# Side-chain replacements in a minibinder for a GTA-like protein

The target was a gene transfer agent (GTA) like protein from Nitrobacteraceae.

Target sequence: MSAAHTAFFGDAEYTFRLTPALIVELEQKCGPIGLICHRVFNRQFAQSDISETIRLGLIGGGTDPKRAASLIAAYVADRPFAETWPIAAKTLERAWFGAPTHEEAKTT

Starting minibinder: SKKAQKSLKDYFNKNKEKFEKLAKRLKDENEEGKKFAEKFEKVKKFFESKPDEYTEEQEDEFKKFIYEYQSLVQ

The two are predicted to dock like this:
Amino acid sequence: MSAAHTAFFGDAEYTFRLTPALIVELEQKCGPIGLICHRVFNRQFAQSDISETIRLGLIGGGTDPKRAASLIAAYVADRPFAETWPIAAKTLERAWFGAPTHEEAKTT
Amino acid sequence: SKKAQKSLKDYFNKNKEKFEKLAKRLKDENEEGKKFAEKFEKVKKFFESKPDEYTEEQEDEFKKFIYEYQSLVQ
Repeated sequence: MSAAHTAFFGDAEYTFRLTPALIVELEQKCGPIGLICHRVFNRQFAQSDISETIRLGLIGGGTDPKRAASLIAAYVADRPFAETWPIAAKTLERAWFGAPTHEEAKTT
Repeated sequence: SKKAQKSLKDYFNKNKEKFEKLAKRLKDENEEGKKFAEKFEKVKKFFESKPDEYTEEQEDEFKKFIYEYQSLVQ
């Protein structure tokens, strides 16, 4: 099971999770997942890399698709990337590495 | 809004210890960490006063604090 990321976003806490099917959807919009991760982790992202990762992450985390689209419009589309990039990056990081290890949780 | 203010209060209370540990760790590391620790102390004092009402400006300040925290723990 793909790991989830829980964060405050917009108006409440939400869960973000990219299931295998949602990764396929993301790739249809933004290209291969490895390149998406590379671009996002290195701040070389396209706007759609951020918005689609968050939108599909919300859906995989249990948010209704119409609600997810509304949240993107309200809290991603016209917001500074300093607010949105960290959520997209952590969502992809969970898909890439899985849940944080016990050692990661301790060392910082 | 009242819904957002409740969510912000709940988030602060849930994560207070995490904020405090991060602020303690970062306050002596660099200027950005010192600023985060100062912001945390202001937010902590505000919520400890148990305010009945929030202004829209205060709501926005707490959202910015939360986003800054989340960016720092990436």

All structures and binding changes described here were computed, and none was measured.

## R25A and I66V

The first mutant replaced binder R25, a helix 1 residue with no steady target contact, and I66, which lay in helix 3 against target F8. It ranked about level with the starting sequence, which remained the working design. A25 stayed unengaged and V66 still met F8, suggesting that a smaller hydrophobic group could cover this ring adequately.

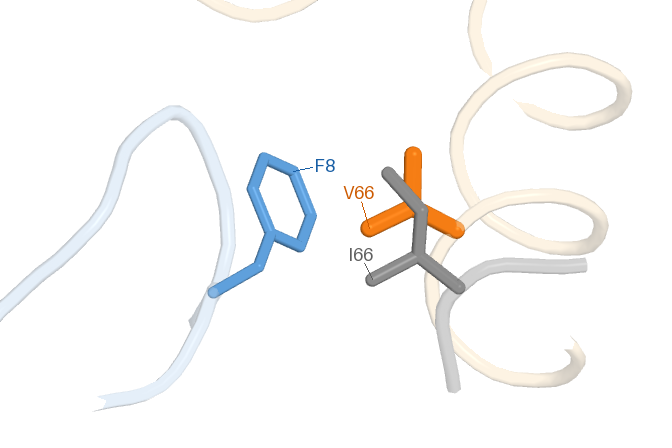
I66V beside target F8, with the old side chain gray, the new one orange and the target blue. Throughout, dashed lines are the polar contacts of just the one model drawn; the text goes by what most predictions agree on, which may be fewer bonds.

## R25K and Y67L

R25K accompanied a replacement of binder Y67, in helix 3, which rested on target E83 and hydrogen-bonded to the G10 backbone. Predicted affinity fell sharply, and no reliable pose emerged. Since position 25 had tolerated alanine, the likelier cause was the loss of tyrosine's ring and hydroxyl.

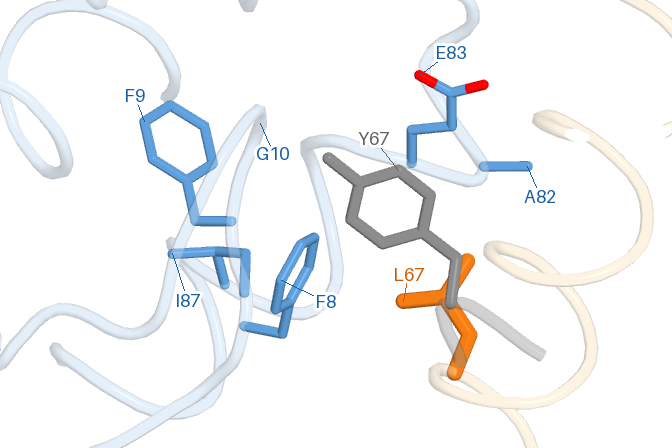
Y67L among target F8, F9, G10 and E83.

## I66G and Q70Y

Binder I66 and Q70 both touched target F8 from helix 3; Q70 also met A7 and hydrogen-bonded to the F8 backbone. The double replacement ranked far lower and could not be placed with confidence. Glycine may have loosened the helix, or tyrosine may have been too bulky beside the target strand.

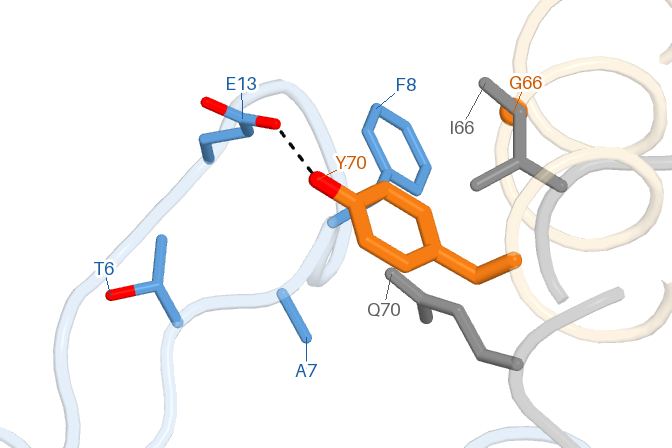
Q70Y and I66G near target A7 and F8.

## L8R and I66N

Two hydrophobic binder residues touching target F8, L8 in helix 1 and I66, became polar. Predicted affinity hardly moved, and the working design stood. In a shifted pose, R8 lay against F8 and hydrogen-bonded to the target G10 backbone, while N66 bonded to the F8 backbone. These bonds may have offset the one binder Q70 lost.

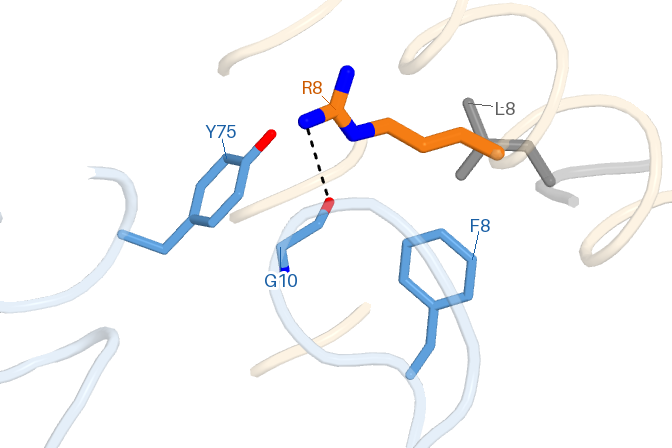
L8R with target F8, G10 and Y75.

## Y67R and Q70L

This mutant replaced binder Y67 and Q70, which hydrogen-bonded to the backbone of target G10 and F8, respectively. It ranked far below the working design, with no dependable pose. Leucine's side chain cannot hydrogen-bond and arginine lacks tyrosine's shape, so either replacement could have been responsible.

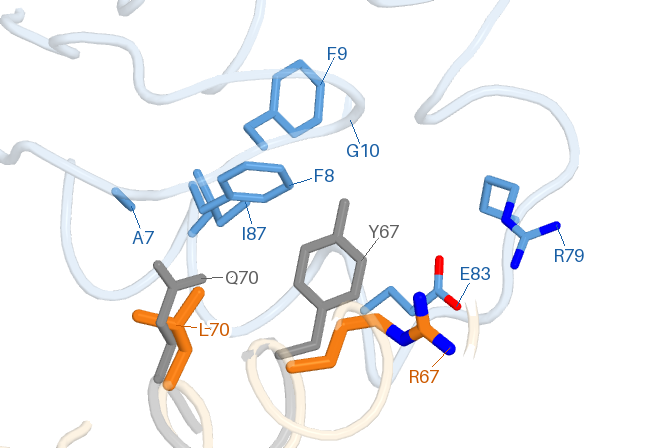
Y67R and Q70L laid onto the earlier design's pose, near target F8, G10 and E83.

## K3R and D60E

Both replacements preserved charge. Binder K3, early in helix 1, sat near the similarly charged target R67, while D60, in helix 3, had no lasting contact. Predicted affinity rose, and this became the working design. R3 remained near R67, and E60 just reached target R79. The longer acid plausibly brought negative charge closer to that arginine, although its effect was not isolated.

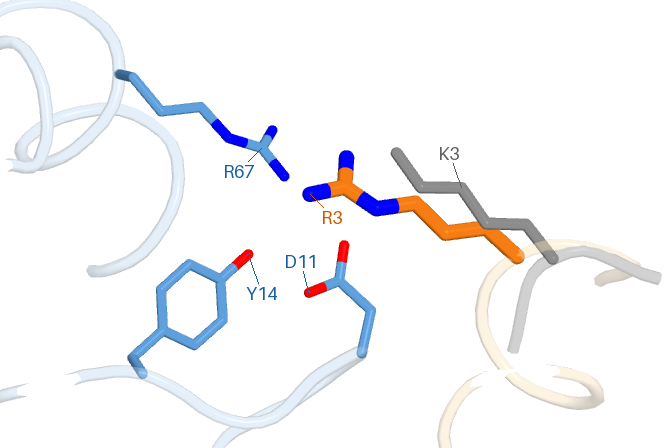
K3R near target D11, Y14 and R67.

## R3F and K14H

In helix 1, binder R3 lay near target R67 and K14 formed a salt bridge with target E13. Replacing both left the ranking essentially unchanged, so neither replacement was kept. F3 settled against target D11 and A12, whereas H14 lost steady contact. New packing and relief of repulsion may have balanced the missing bridge.

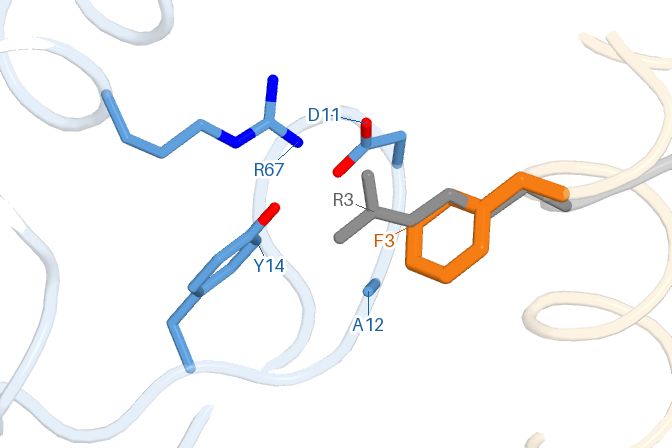
R3F with target D11, A12 and R67.

## K18M and E60L

Binder K18, in helix 1, had no regular partner, and E60 only grazed target R79. The mutant ranked lower. Neither M18 nor L60 engaged the target, and removing the negative charge near R79 was a plausible cost.

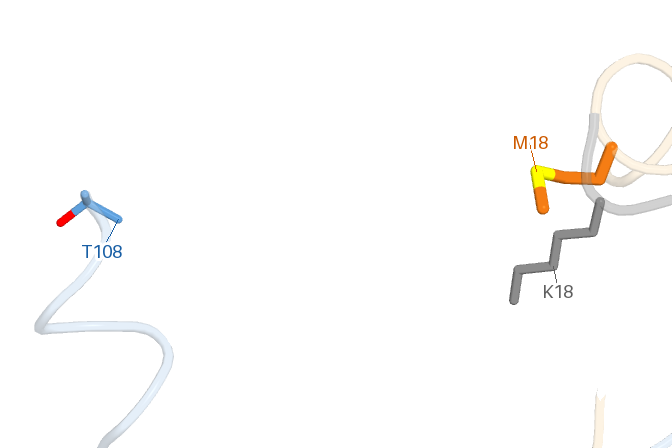
K18M with target T108.

## I66M and Y69N

Of these helix 3 residues of the binder, I66 touched target F8 and Y69 made no consistent contact. Predicted affinity fell. M66 still met F8, but the pose shifted and binder K63 lost a hydrogen bond to the target G10 backbone. With valine and asparagine already tolerated at 66, Y69N may have contributed, but the contacts did not settle this.

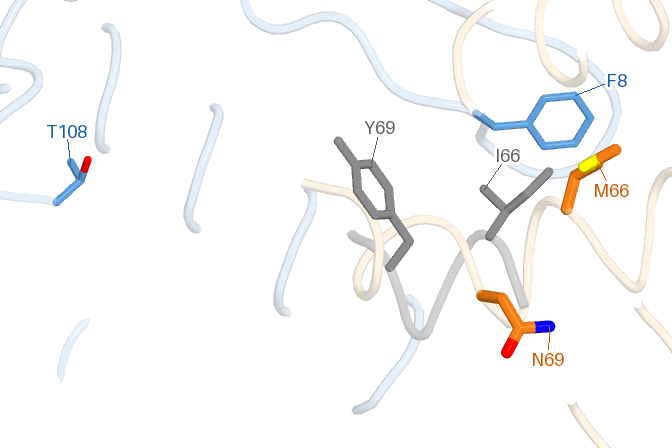
I66M and Y69N with target F8 and T108.

## R3K and S7G

R3K restored the binder's original lysine near target R67. S7G removed a helix 1 side chain that touched target A12 and hydrogen-bonded to the D11 backbone. The pair ranked higher and was carried forward. K3 now lay against D11, while G7 only brushed F8 and D11. Glycine may have let the helix sit more comfortably against this target loop, but the contacts offered no clear explanation.

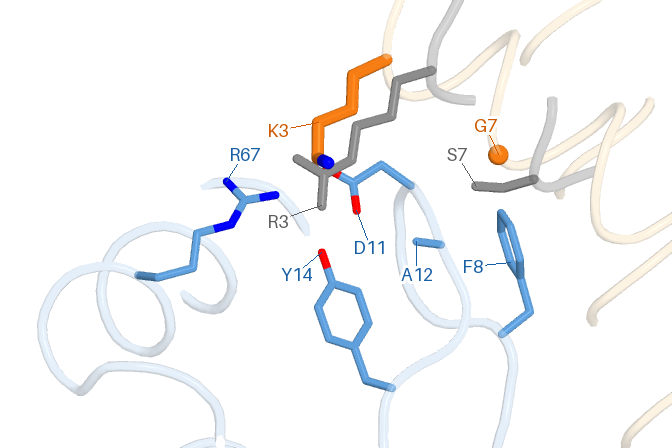
R3K and S7G near target F8, D11, A12 and R67.

## L8Q and Y67P

Binder L8 and Y67 both touched target F8 in the working design, with Y67 also meeting E83 and the G10 backbone. A steep fall in predicted affinity followed their replacement. Q8 retained its contact, but P67 barely reached target A82, and binder Q70 lost its packing against A7 and F8. Proline probably disturbed helix 3 as well as removing the ring.

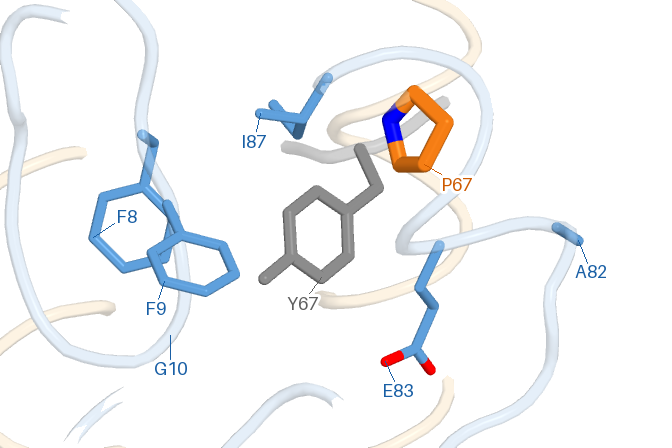
Y67P among target F8, G10, A82 and E83.

## E60K and Y67K

Lysine replaced both binder E60, by now salt-bridged to target R79 though close to the acidic E83, and Y67, which spanned target F8, G10 and E83. The mutant ranked much lower and gave no trustworthy pose. Charge reversal beside R79 and loss of the aromatic ring were both credible causes.

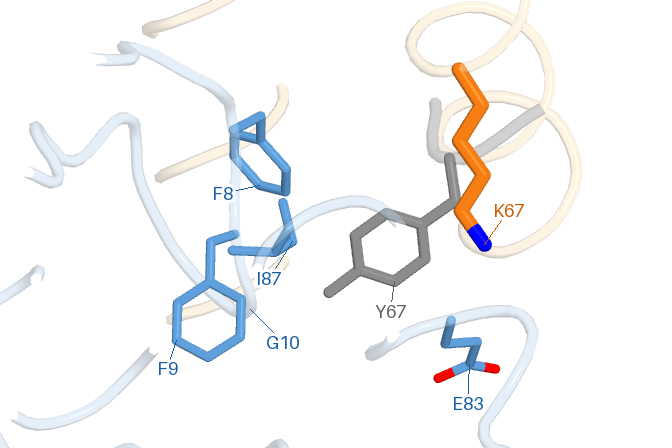
Y67K among target F8, G10 and E83.

## K3Q and E60W

Binder K3 rested on target D11 near R67, and E60 paired with target R79. With glutamine and tryptophan in their places, predicted affinity dropped markedly. Q3 hydrogen-bonded to D11 and W60 leaned on target E83, but the salt bridge was gone, as was binder Y67's bond to G10. The added bulk apparently could not substitute for charge pairing.

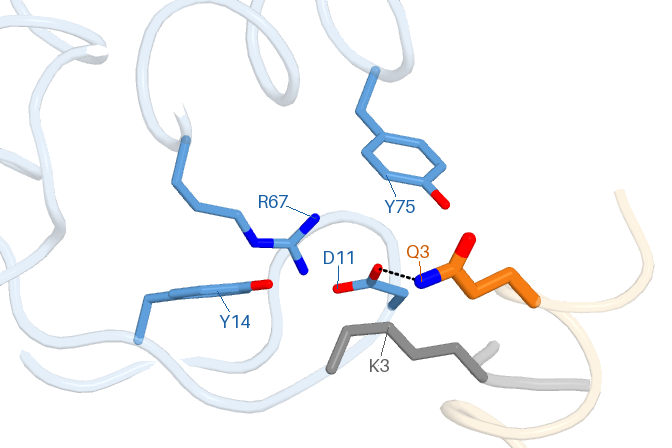
K3Q with target D11 and R67.

## L8F and E60P

This mutant changed binder L8, which touched target F8, and E60, the partner of target R79. It ranked far lower. The new phenylalanine scarcely met the target's ring, P60 made no steady contact, and binder Y67 lost its bond to G10. A poor aromatic fit, the missing acid or a distorted helix could each have contributed.

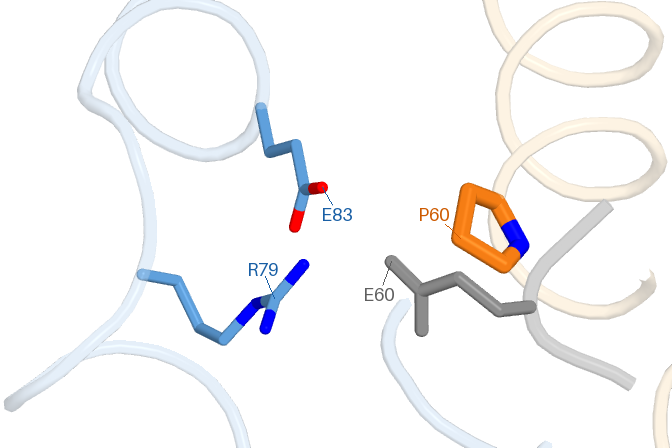
E60P with target R79 and E83.

## A4I and K64R

Binder A4 sat against target D11 from helix 1, while K64, in helix 3, lightly touched target E83. Predicted affinity declined. I4 still met D11, R64 had no steady partner, and binder K3 gained a salt bridge to D11. Isoleucine may have crowded the loop, although the contacts did not account for the decline.

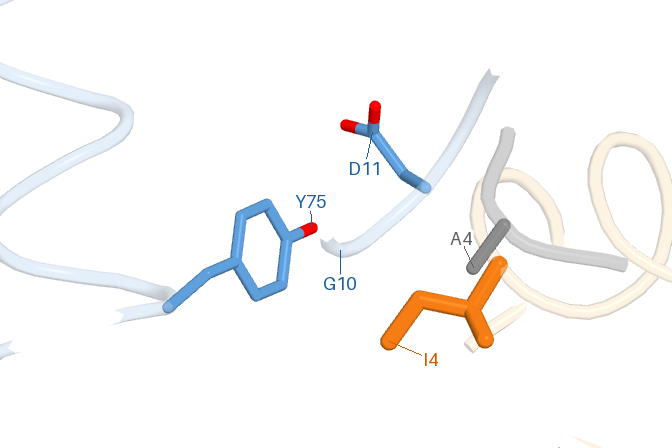
A4I near target G10, D11 and Y75.

## K3R and S71E

Binder K3, against target D11 and near R67, became arginine again, and S71, an unengaged residue late in helix 3, became glutamate. Predicted affinity rose, making this the working design. R3 touched both D11 and R67, while E71 reached target P86. The longer side chains may have extended the interface at both ends; neither was tested alone.

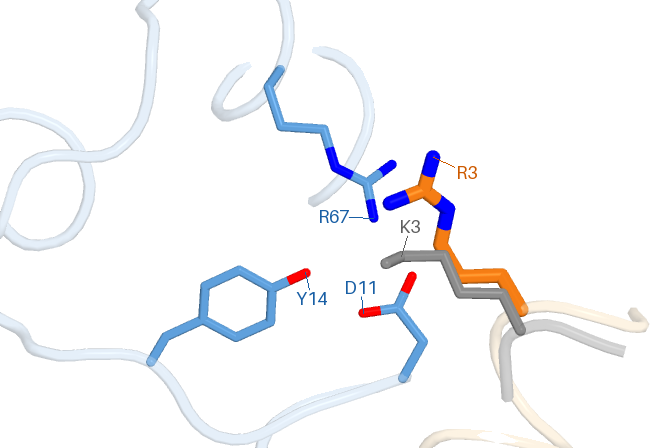
K3R with target D11, Y14 and R67.

## F36L and K63F

Binder F36, in helix 2, had no steady target contact, and K63, in helix 3, lay near the likewise positive target R79. The mutant ranked lower. L36 remained unengaged and F63 packed against target F8 and G10, but binder R3 and A4 lost their packing on D11. The new ring may have displaced helix 1, or F36L may have weakened the binder's own fold.

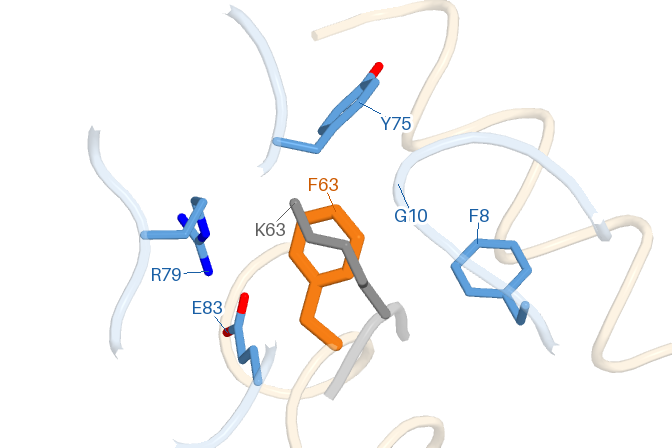
K63F near target F8, G10 and R79.

## D10K and K21E

These charge reversals affected two helix 1 residues of the binder, neither in regular contact with the target. Predicted affinity stayed about the same, and the working design was retained. K10 and E21 also found no partners, consistent with positions outside the interface.

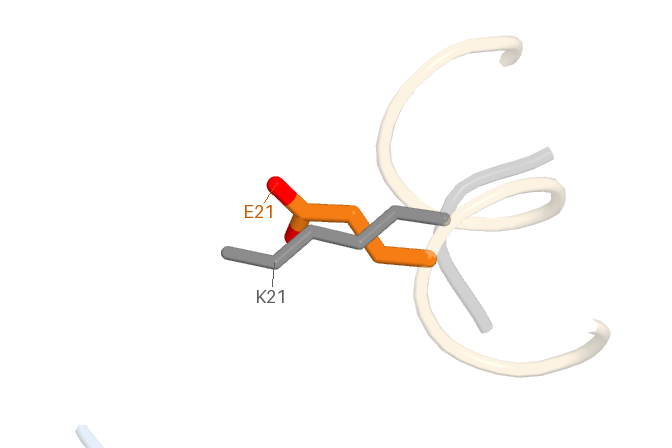
K21E, with no target residue close enough to be drawn.

## What the predictions favor

The best design carried K3R, S7G, D60E and S71E. It ranked far above the start, with a confidently predicted interface.

Final minibinder: SKRAQKGLKDYFNKNKEKFEKLAKRLKDENEEGKKFAEKFEKVKKFFESKPDEYTEEQEEEFKKFIYEYQELVQ

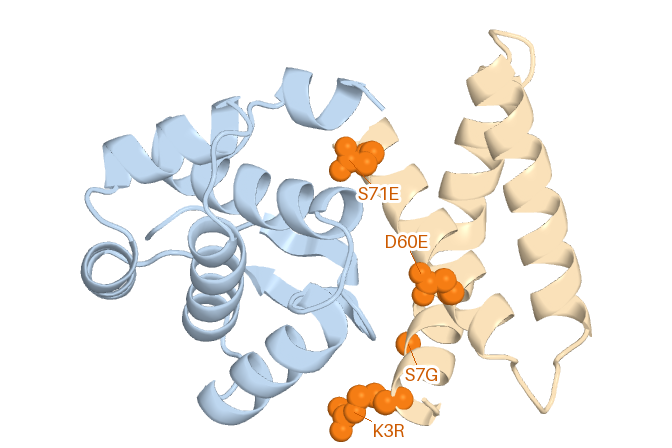
The final complex, with the target pale blue, the binder pale orange and side chains that differ from the start as orange spheres.

The predictions favor a binder that surrounds target F8, here with L8, Y11, I66, Y67 and Q70, and hydrogen-bonds to the neighboring backbone. Tyrosine at binder position 67 and glutamine at 70 supplied both packing and those bonds. Every mutant lacking either ranked far lower, though each carried a second replacement. Positions 8 and 66 were more accommodating, accepting polar residues that bonded to the backbone.

Around this center, the predictions favor glutamate at binder position 60, facing target R79, and small residues at 4 and 7 beside the target's D11 loop. Long side chains at 3 and 71 suited the edges, with glutamate at 71 reaching target P86, although position 3 showed no firm preference. They argue against proline or the loss of the acid at 60 and the ring at 67, and more tentatively against extra bulk at 4 or 63, since a new contact did not by itself raise predicted affinity.